User: The target is a YhcH/YjgK/YiaL family protein: MIIDALATAARNPLYPAALRQMLTTILEHRPENLPAGRYQVQGDQMFFNVVEGETRPLASQKPEFHRQYLDVHIVLEGHEVIGAGVAGPEPTLSEPFNAAHDIGFCPAIPGETQIHLQPGELAVIFPGELHRPMSTCQAPAALRKIVAKIDRALLG
The starting nanobody is: EVKLVESGGGLVQPGGSLRLSCAASGGIFSLRTMGWYRQTPGKQRDLVADISAWLVTRYGDSVKGRFTISRDNTKNTVYLQMNSLKPEDTAVYYCARAQRGKPLTDPEFFGYWGQGTQVTVSS

Modelled complex:
Amino acid sequence: MIIDALATAARNPLYPAALRQMLTTILEHRPENLPAGRYQVQGDQMFFNVVEGETRPLASQKPEFHRQYLDVHIVLEGHEVIGAGVAGPEPTLSEPFNAAHDIGFCPAIPGETQIHLQPGELAVIFPGELHRPMSTCQAPAALRKIVAKIDRALLG
Amino acid sequence: EVKLVESGGGLVQPGGSLRLSCAASGGIFSLRTMGWYRQTPGKQRDLVADISAWLVTRYGDSVKGRFTISRDNTKNTVYLQMNSLKPEDTAVYYCARAQRGKPLTDPEFFGYWGQGTQVTVSS
Repeated sequence: MIIDALATAARNPLYPAALRQMLTTILEHRPENLPAGRYQVQGDQMFFNVVEGETRPLASQKPEFHRQYLDVHIVLEGHEVIGAGVAGPEPTLSEPFNAAHDIGFCPAIPGETQIHLQPGELAVIFPGELHRPMSTCQAPAALRKIVAKIDRALLG
Repeated sequence: EVKLVESGGGLVQPGGSLRLSCAASGGIFSLRTMGWYRQTPGKQRDLVADISAWLVTRYGDSVKGRFTISRDNTKNTVYLQMNSLKPEDTAVYYCARAQRGKPLTDPEFFGYWGQGTQVTVSS
């Protein structure tokens, strides 16, 4: 996983070209003003959603993981906590893996770390990394964010 | 209520410089795109420059290399540094703020406007 700033992350030469392209495209859209919805960058291999919702207590959120796509979580307004764990053996599933949405759920995140994101901060979550987004350690509050998806096939 | 107040306009000779300021109040300044437009009598407003919350900038072709937009989120202020001024730059300059829920391509992307400040470039 990676934690970075939206304003500068696209210029980091250590990042894969697909990640830099996603971040550059998001910035060009003026994401702070975008309506909620889905935005194509490169078909189904690269897209992002502008999401408006409310945070919930971290402990109430179901841990999840992906097999095919990277997540890029970007806070636009509000504050987000993401509980996250490094990649390891795939966990026992709480329910059947949903291939249509590329998502699995599990009961817990071993060694869970809290990622605290302010507006303009981002977290990259790789396939197999357990995470629970849309969370807070405070009272539930409004959150506006981007969730970007990059097909792992584009990372070489 | 969103309110935008321009200042720094005036009379200047060709080749001179001016710095425009726009003080913003109401709403969340740091989370919105800000811009400068200009208008001559009988014409539509033309983009001069805009700047995103994440410091991505855009300039009109006639001002590239001469004008610089910047912002100071601690003062809720956007600036336009205008160098190498020409008589063609004579116009009323308007500060603008984007409204939430519009894409950059929407003609209503900028939903809030100041009253304008006159810039006159002449001998």
Where do they meet?

Reply: All structures and binding effects here are computed, not measured. Numbering is sequential along each chain, without an antibody scheme.

The site centres on the target loop from R30 to P35. Target R30 forms a salt bridge with binder D50, while target E32 and N33 hydrogen-bond to binder T33. Binder W54 lies against a largely nonpolar patch, and binder R32 and R100 reach acidic residues on nearby strands. Each candidate is compared with the parent, the best design so far.

User: What happens with T33S and S52Q?

Reply: The candidate ranks far worse. In the parent, T33 in CDR1 hydrogen-bonds to target E32 and N33, and S52 in CDR2 rests against target R30. No reliable pose emerges afterward. Glutamine may crowd the loop, but the two effects cannot be separated.

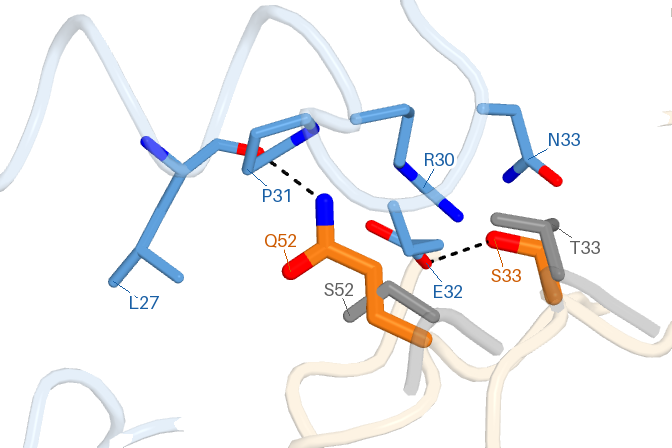
S52Q and T33S near target L27, R30, P31, E32 and N33, with old side chains gray, new ones orange and target residues blue. These views use one predicted model apiece and draw its polar contacts as dashes; the text follows the consensus of the predictions, so the two can differ.

User: And T33W with W54V?

Reply: The calculation strongly disfavors them. W54 in CDR2 covers target L6, A7, L27, P31 and G120. The candidate cannot be placed confidently; plausibly, valine covers too little there, while tryptophan overfills the polar spot T33 occupies.

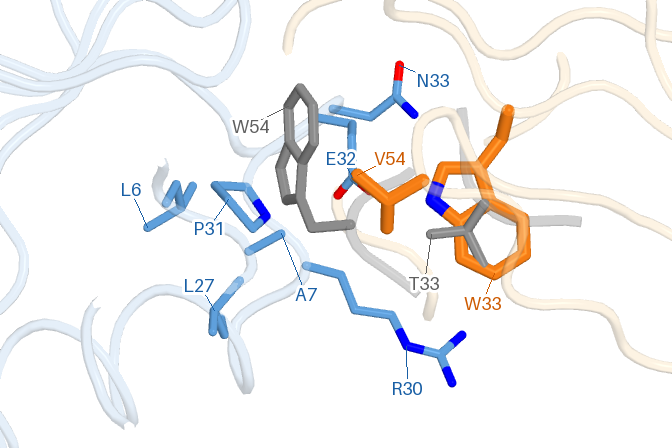
W54V and T33W with target L6, A7, L27 and R30 through N33.

User: How about R32Q and D50N?

Reply: This pair underperforms in silico. Binder R32 in CDR1 exchanges its salt bridge with target E77 and hydrogen bond to the target E32 backbone for a hydrogen bond to target N33. In CDR2, N50 hydrogen-bonds to target R30 without pairing its charge. Binder R100 also loses target E52, so the cost probably lies in lost salt bridges.

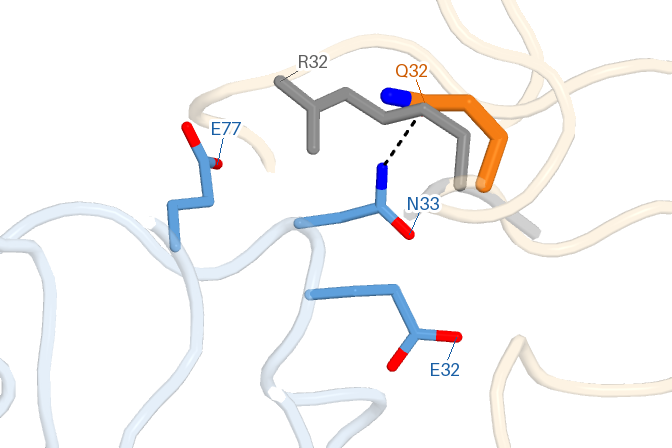
R32Q beside target E32, N33 and E77.

User: What do S52A and R100T do?

Reply: They rank worse. A52 still meets target R30, but T100 in CDR3 only grazes target N33, where arginine bridged to target E52 and E77. Binder T33 also loses its bond to target N33, and binder V56 its contact with target R30. The missing charge is a likely contributor.

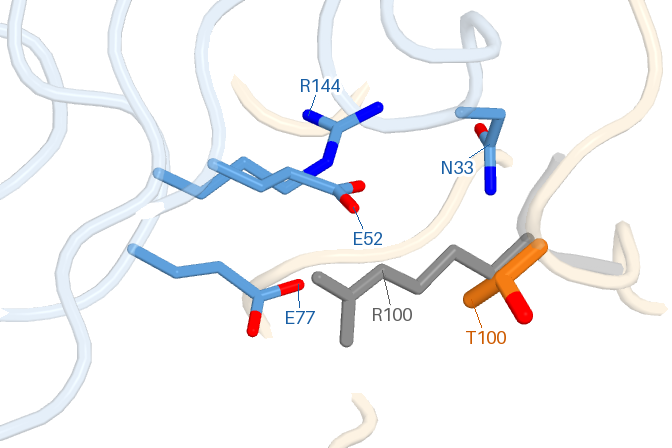
R100T with target N33, E52, E77 and R144.

User: And T33F with R100N?

Reply: The combination is computed to be very unfavorable, and its pose is uncertain. Phenylalanine lacks threonine's hydrogen-bonding hydroxyl and asparagine cannot form arginine's salt bridges, so two polar anchors may disappear together.

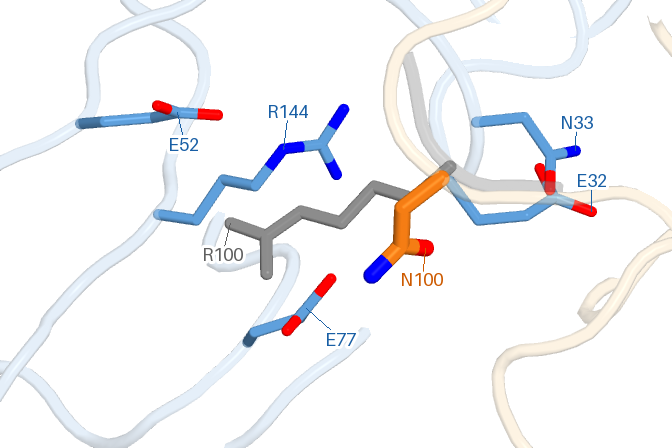
R100N laid onto the parent's pose, near target E32, N33, E52, E77 and R144.

User: What about S30R and L104P?

Reply: The calculation disfavors them. Binder position 30 in CDR1 makes no lasting contact either way. In CDR3, P104 keeps leucine's contact with target R30 and adds target H29, so the contacts do not explain the decline.

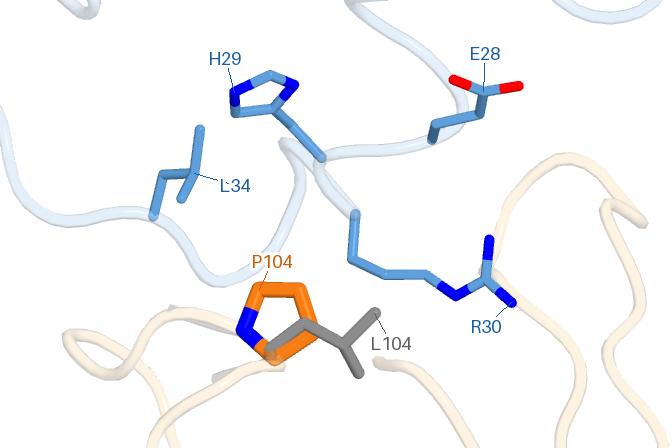
L104P beside target E28, H29, R30 and L34.

User: How do L31N and A98Y fare?

Reply: They rank far worse. In the parent, L31 in CDR1 leans on target E77, and A98 in CDR3 brushes target N33. Tyrosine may be too bulky there, though without a dependable pose that remains a guess.

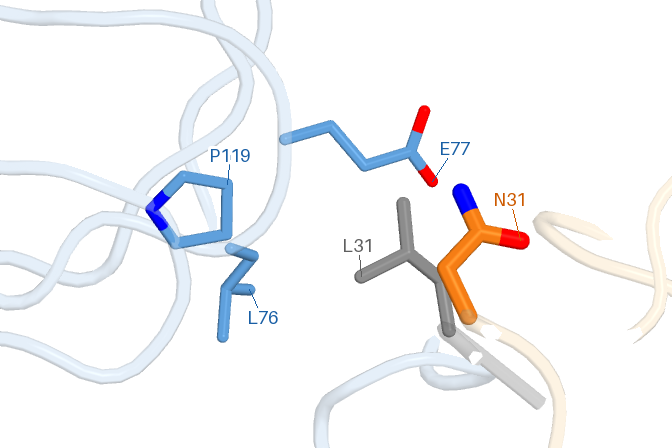
L31N near target L76, E77 and P119.

User: And G101N with P103A?

Reply: This candidate outperforms the parent in silico, and both CDR3 mutations carry forward. N101 retains the backbone-to-backbone hydrogen bond with target N33, and A103, like proline, only skims target L34 and P35. These unchanged contacts leave the gain unexplained; altered loop flexibility is one possibility.

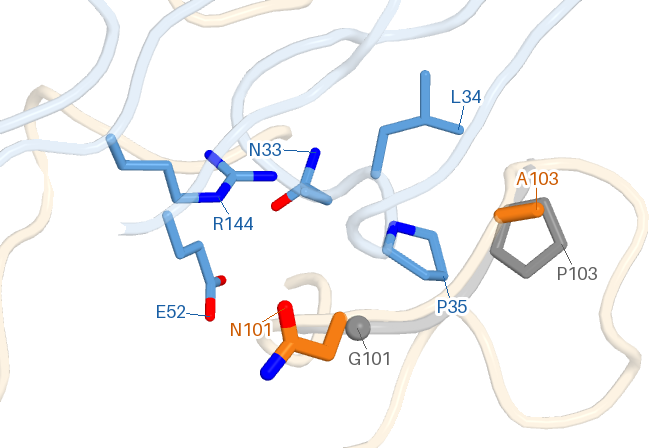
G101N and P103A with target N33, L34, P35, E52 and R144.

User: What follows from V56Y and N101V?

Reply: They are strongly disfavored by the calculation. In CDR2, V56 touches target L27 and R30; tyrosine instead lies against target L27 and E28, hydrogen-bonding to the latter. V101 keeps the backbone bond to target N33. Nothing here clearly accounts for the drop, although branched valine might strain CDR3.

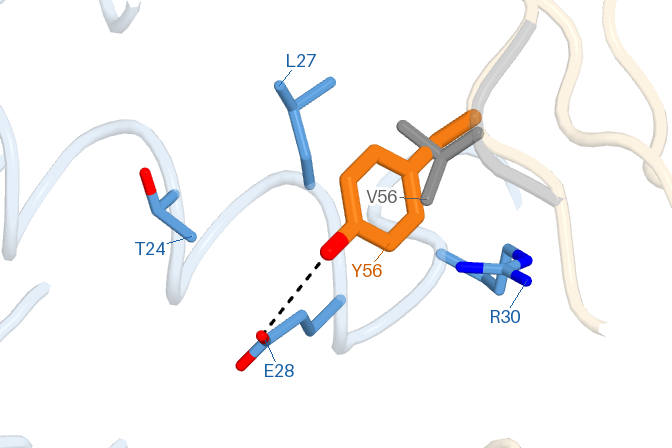
V56Y beside target T24, L27, E28 and R30.

User: How about L31Y and D50E?

Reply: They underperform badly in silico. Y31 settles against target E77 and P119, which leucine only brushes in this parent, and E50 keeps the salt bridge with target R30. However, binder T33 and S52 lose their packing against that arginine, and binder R32 approaches the similarly charged target R144. The larger side chains may shift the fit.

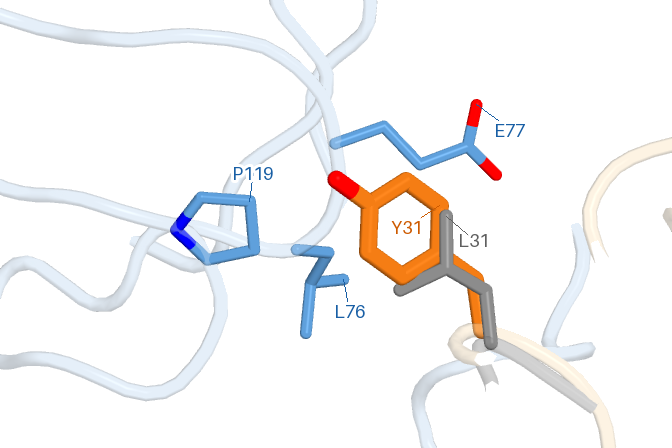
L31Y with target L76, E77 and P119.

User: And S52D with A98G?

Reply: The pair ranks far worse. The parent's S52 contacts target R30 and its A98 grazes target N33, but the candidate has no trustworthy pose. Aspartate could attract the arginine yet be repelled by target E32, and glycine may loosen CDR3.

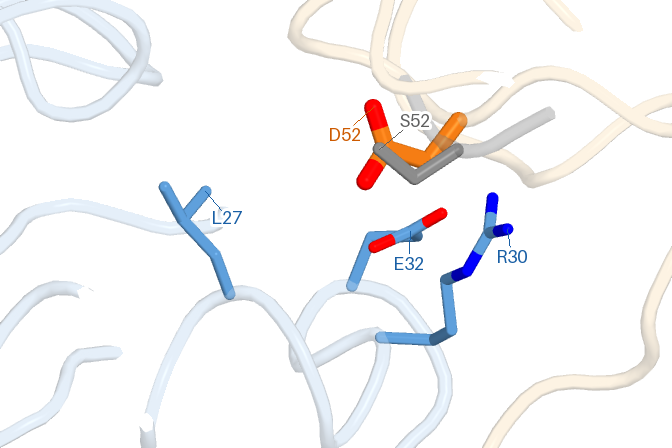
S52D near target L27, R30 and E32.

User: What do R58L and R100K give?

Reply: They are computed to be unfavorable. L58 in CDR2 removes a positive charge near target R30 and hardly contacts it. K100 keeps the salt bridge to target E77 but loses target E52. Arginine's broader charged group may matter more than the relieved repulsion.

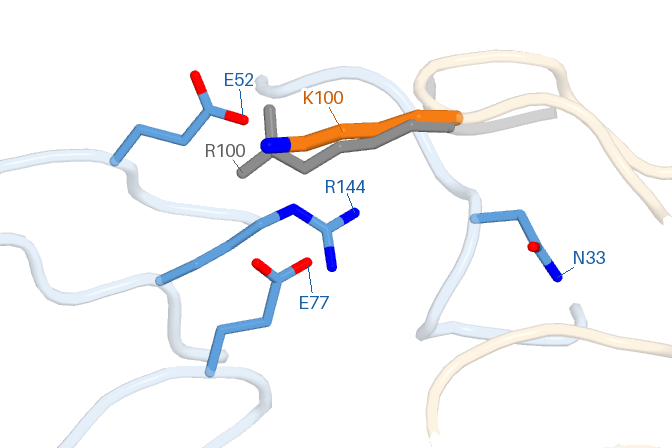
R100K with target N33, E52, E77 and R144.

User: And T33P with W54P?

Reply: The calculation heavily disfavors this candidate, which finds no convincing pose. Proline offers neither the hydroxyl of T33 for target E32 and N33 nor the broad ring of W54 for the nonpolar patch, and it may distort both binder loops.

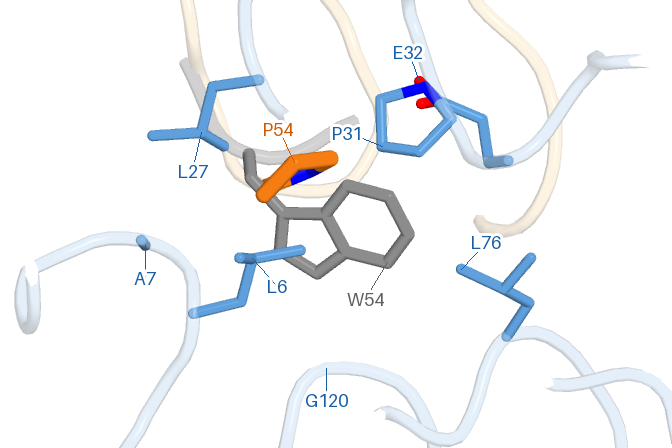
W54P among target L6, A7, L27, P31, E32, L76 and G120.

User: How do L31M and L104T compare?

Reply: They rank worse. M31 makes fuller contact with target E77 than leucine does, and T104 still meets target R30. The contacts give no clear reason, though threonine offers the arginine less nonpolar surface.

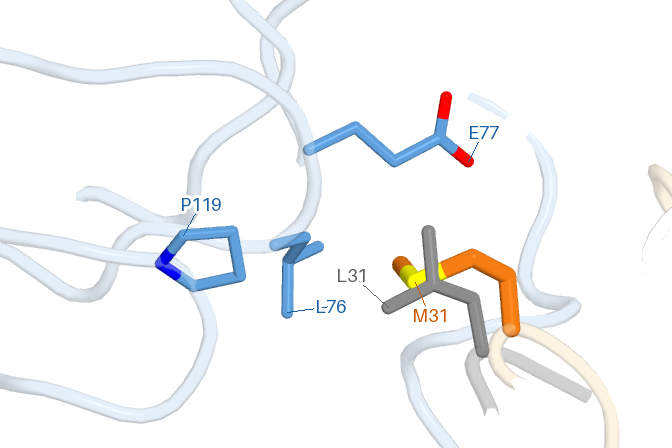
L31M beside target L76, E77 and P119.

User: What about W54M and A98H?

Reply: They underperform by a wide margin in silico, leaving the pose unresolved. Flexible methionine may not replace a flat ring over target L6, P31 and L76, and histidine may crowd target N33, which alanine only brushes.

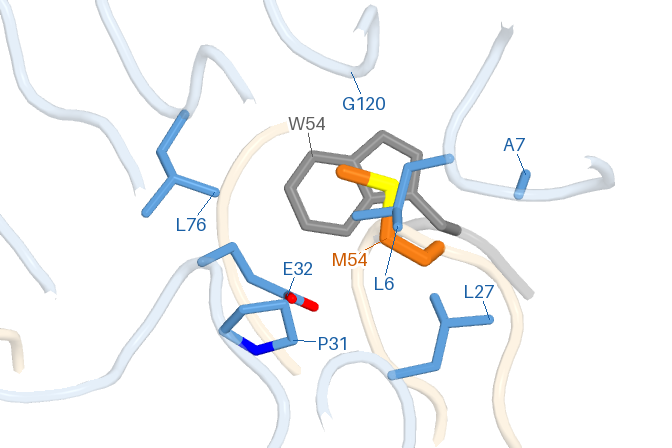
W54M among target L6, A7, L27, P31, E32, L76 and G120.

User: And S52L with F109W?

Reply: These are computed to be highly unfavorable. Binder S52 and the CDR3 residue F109 both press against target R30, with F109 also meeting target N33. Enlarging both may overfill that space, though no reliable pose confirms it.

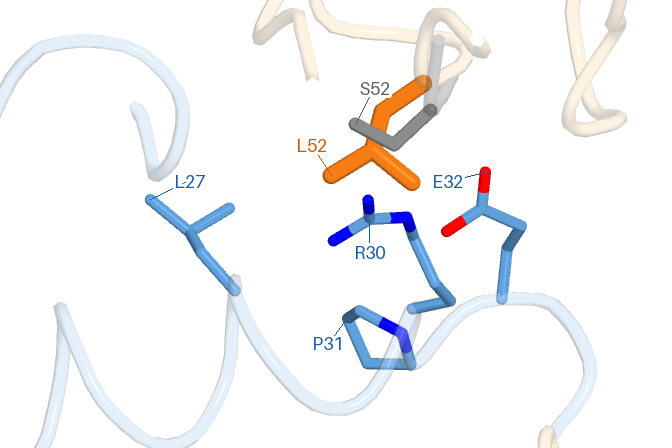
S52L near target L27, R30, P31 and E32.

User: What happens with A53R and V56F?

Reply: The calculation favors them, and both CDR2 mutations are kept. R53 preserves alanine's packing and backbone hydrogen bond with target E32, and adds a hydrogen bond to the backbone of target L76. F56 keeps target L27 and trades target R30 for E28. Arginine's reach, the ring's fit against the helix, or both may help. Tyrosine packed similarly at 56, so that candidate's decline may reflect its hydroxyl or the accompanying N101V.

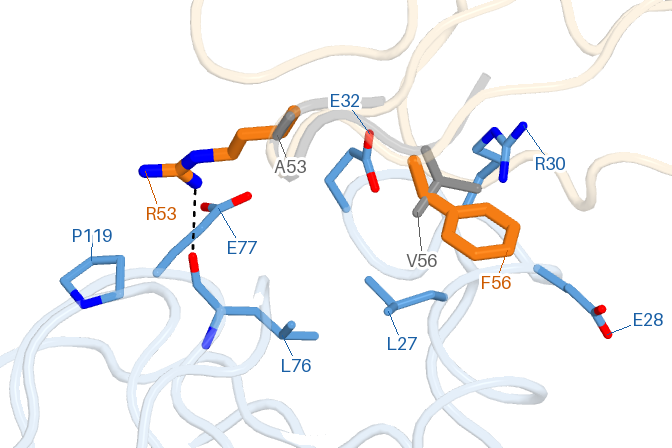
A53R and V56F with target L27, E28, R30, E32, L76, E77 and P119.

User: Which design is best overall?

Reply: The one carrying A53R, V56F, G101N and P103A: EVKLVESGGGLVQPGGSLRLSCAASGGIFSLRTMGWYRQTPGKQRDLVADISRWLFTRYGDSVKGRFTISRDNTKNTVYLQMNSLKPEDTAVYYCARAQRNKALTDPEFFGYWGQGTQVTVSS
It ranks far better than the start, with moderate confidence in its predicted interface.

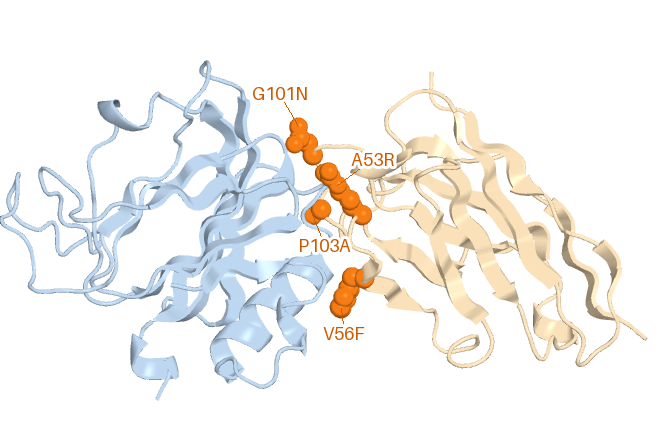
The final complex, with the target pale blue, the binder pale orange and side chains that differ from the start as orange spheres.

User: What does this target want from a binder?

Reply: Mutations come in pairs here, so preferences at single positions are inferences. The predictions favor surrounding target R30 with a short acid at binder position 50, a small residue at 52, and hydrophobic L104 and F109. Target E32 and N33 suit hydrogen bonds from binder T33 and the binder backbone at 53, 101 and 102. The favored binder also has W54 on the nonpolar patch, R32 and R100 facing target E77 and E52, and the pairs R53 with F56 and N101 with A103.

They disfavor candidates that enlarge binder positions 33, 52 or 98, replace T33 or W54, or give up salt bridges. An added contact alone does not ensure better predicted binding.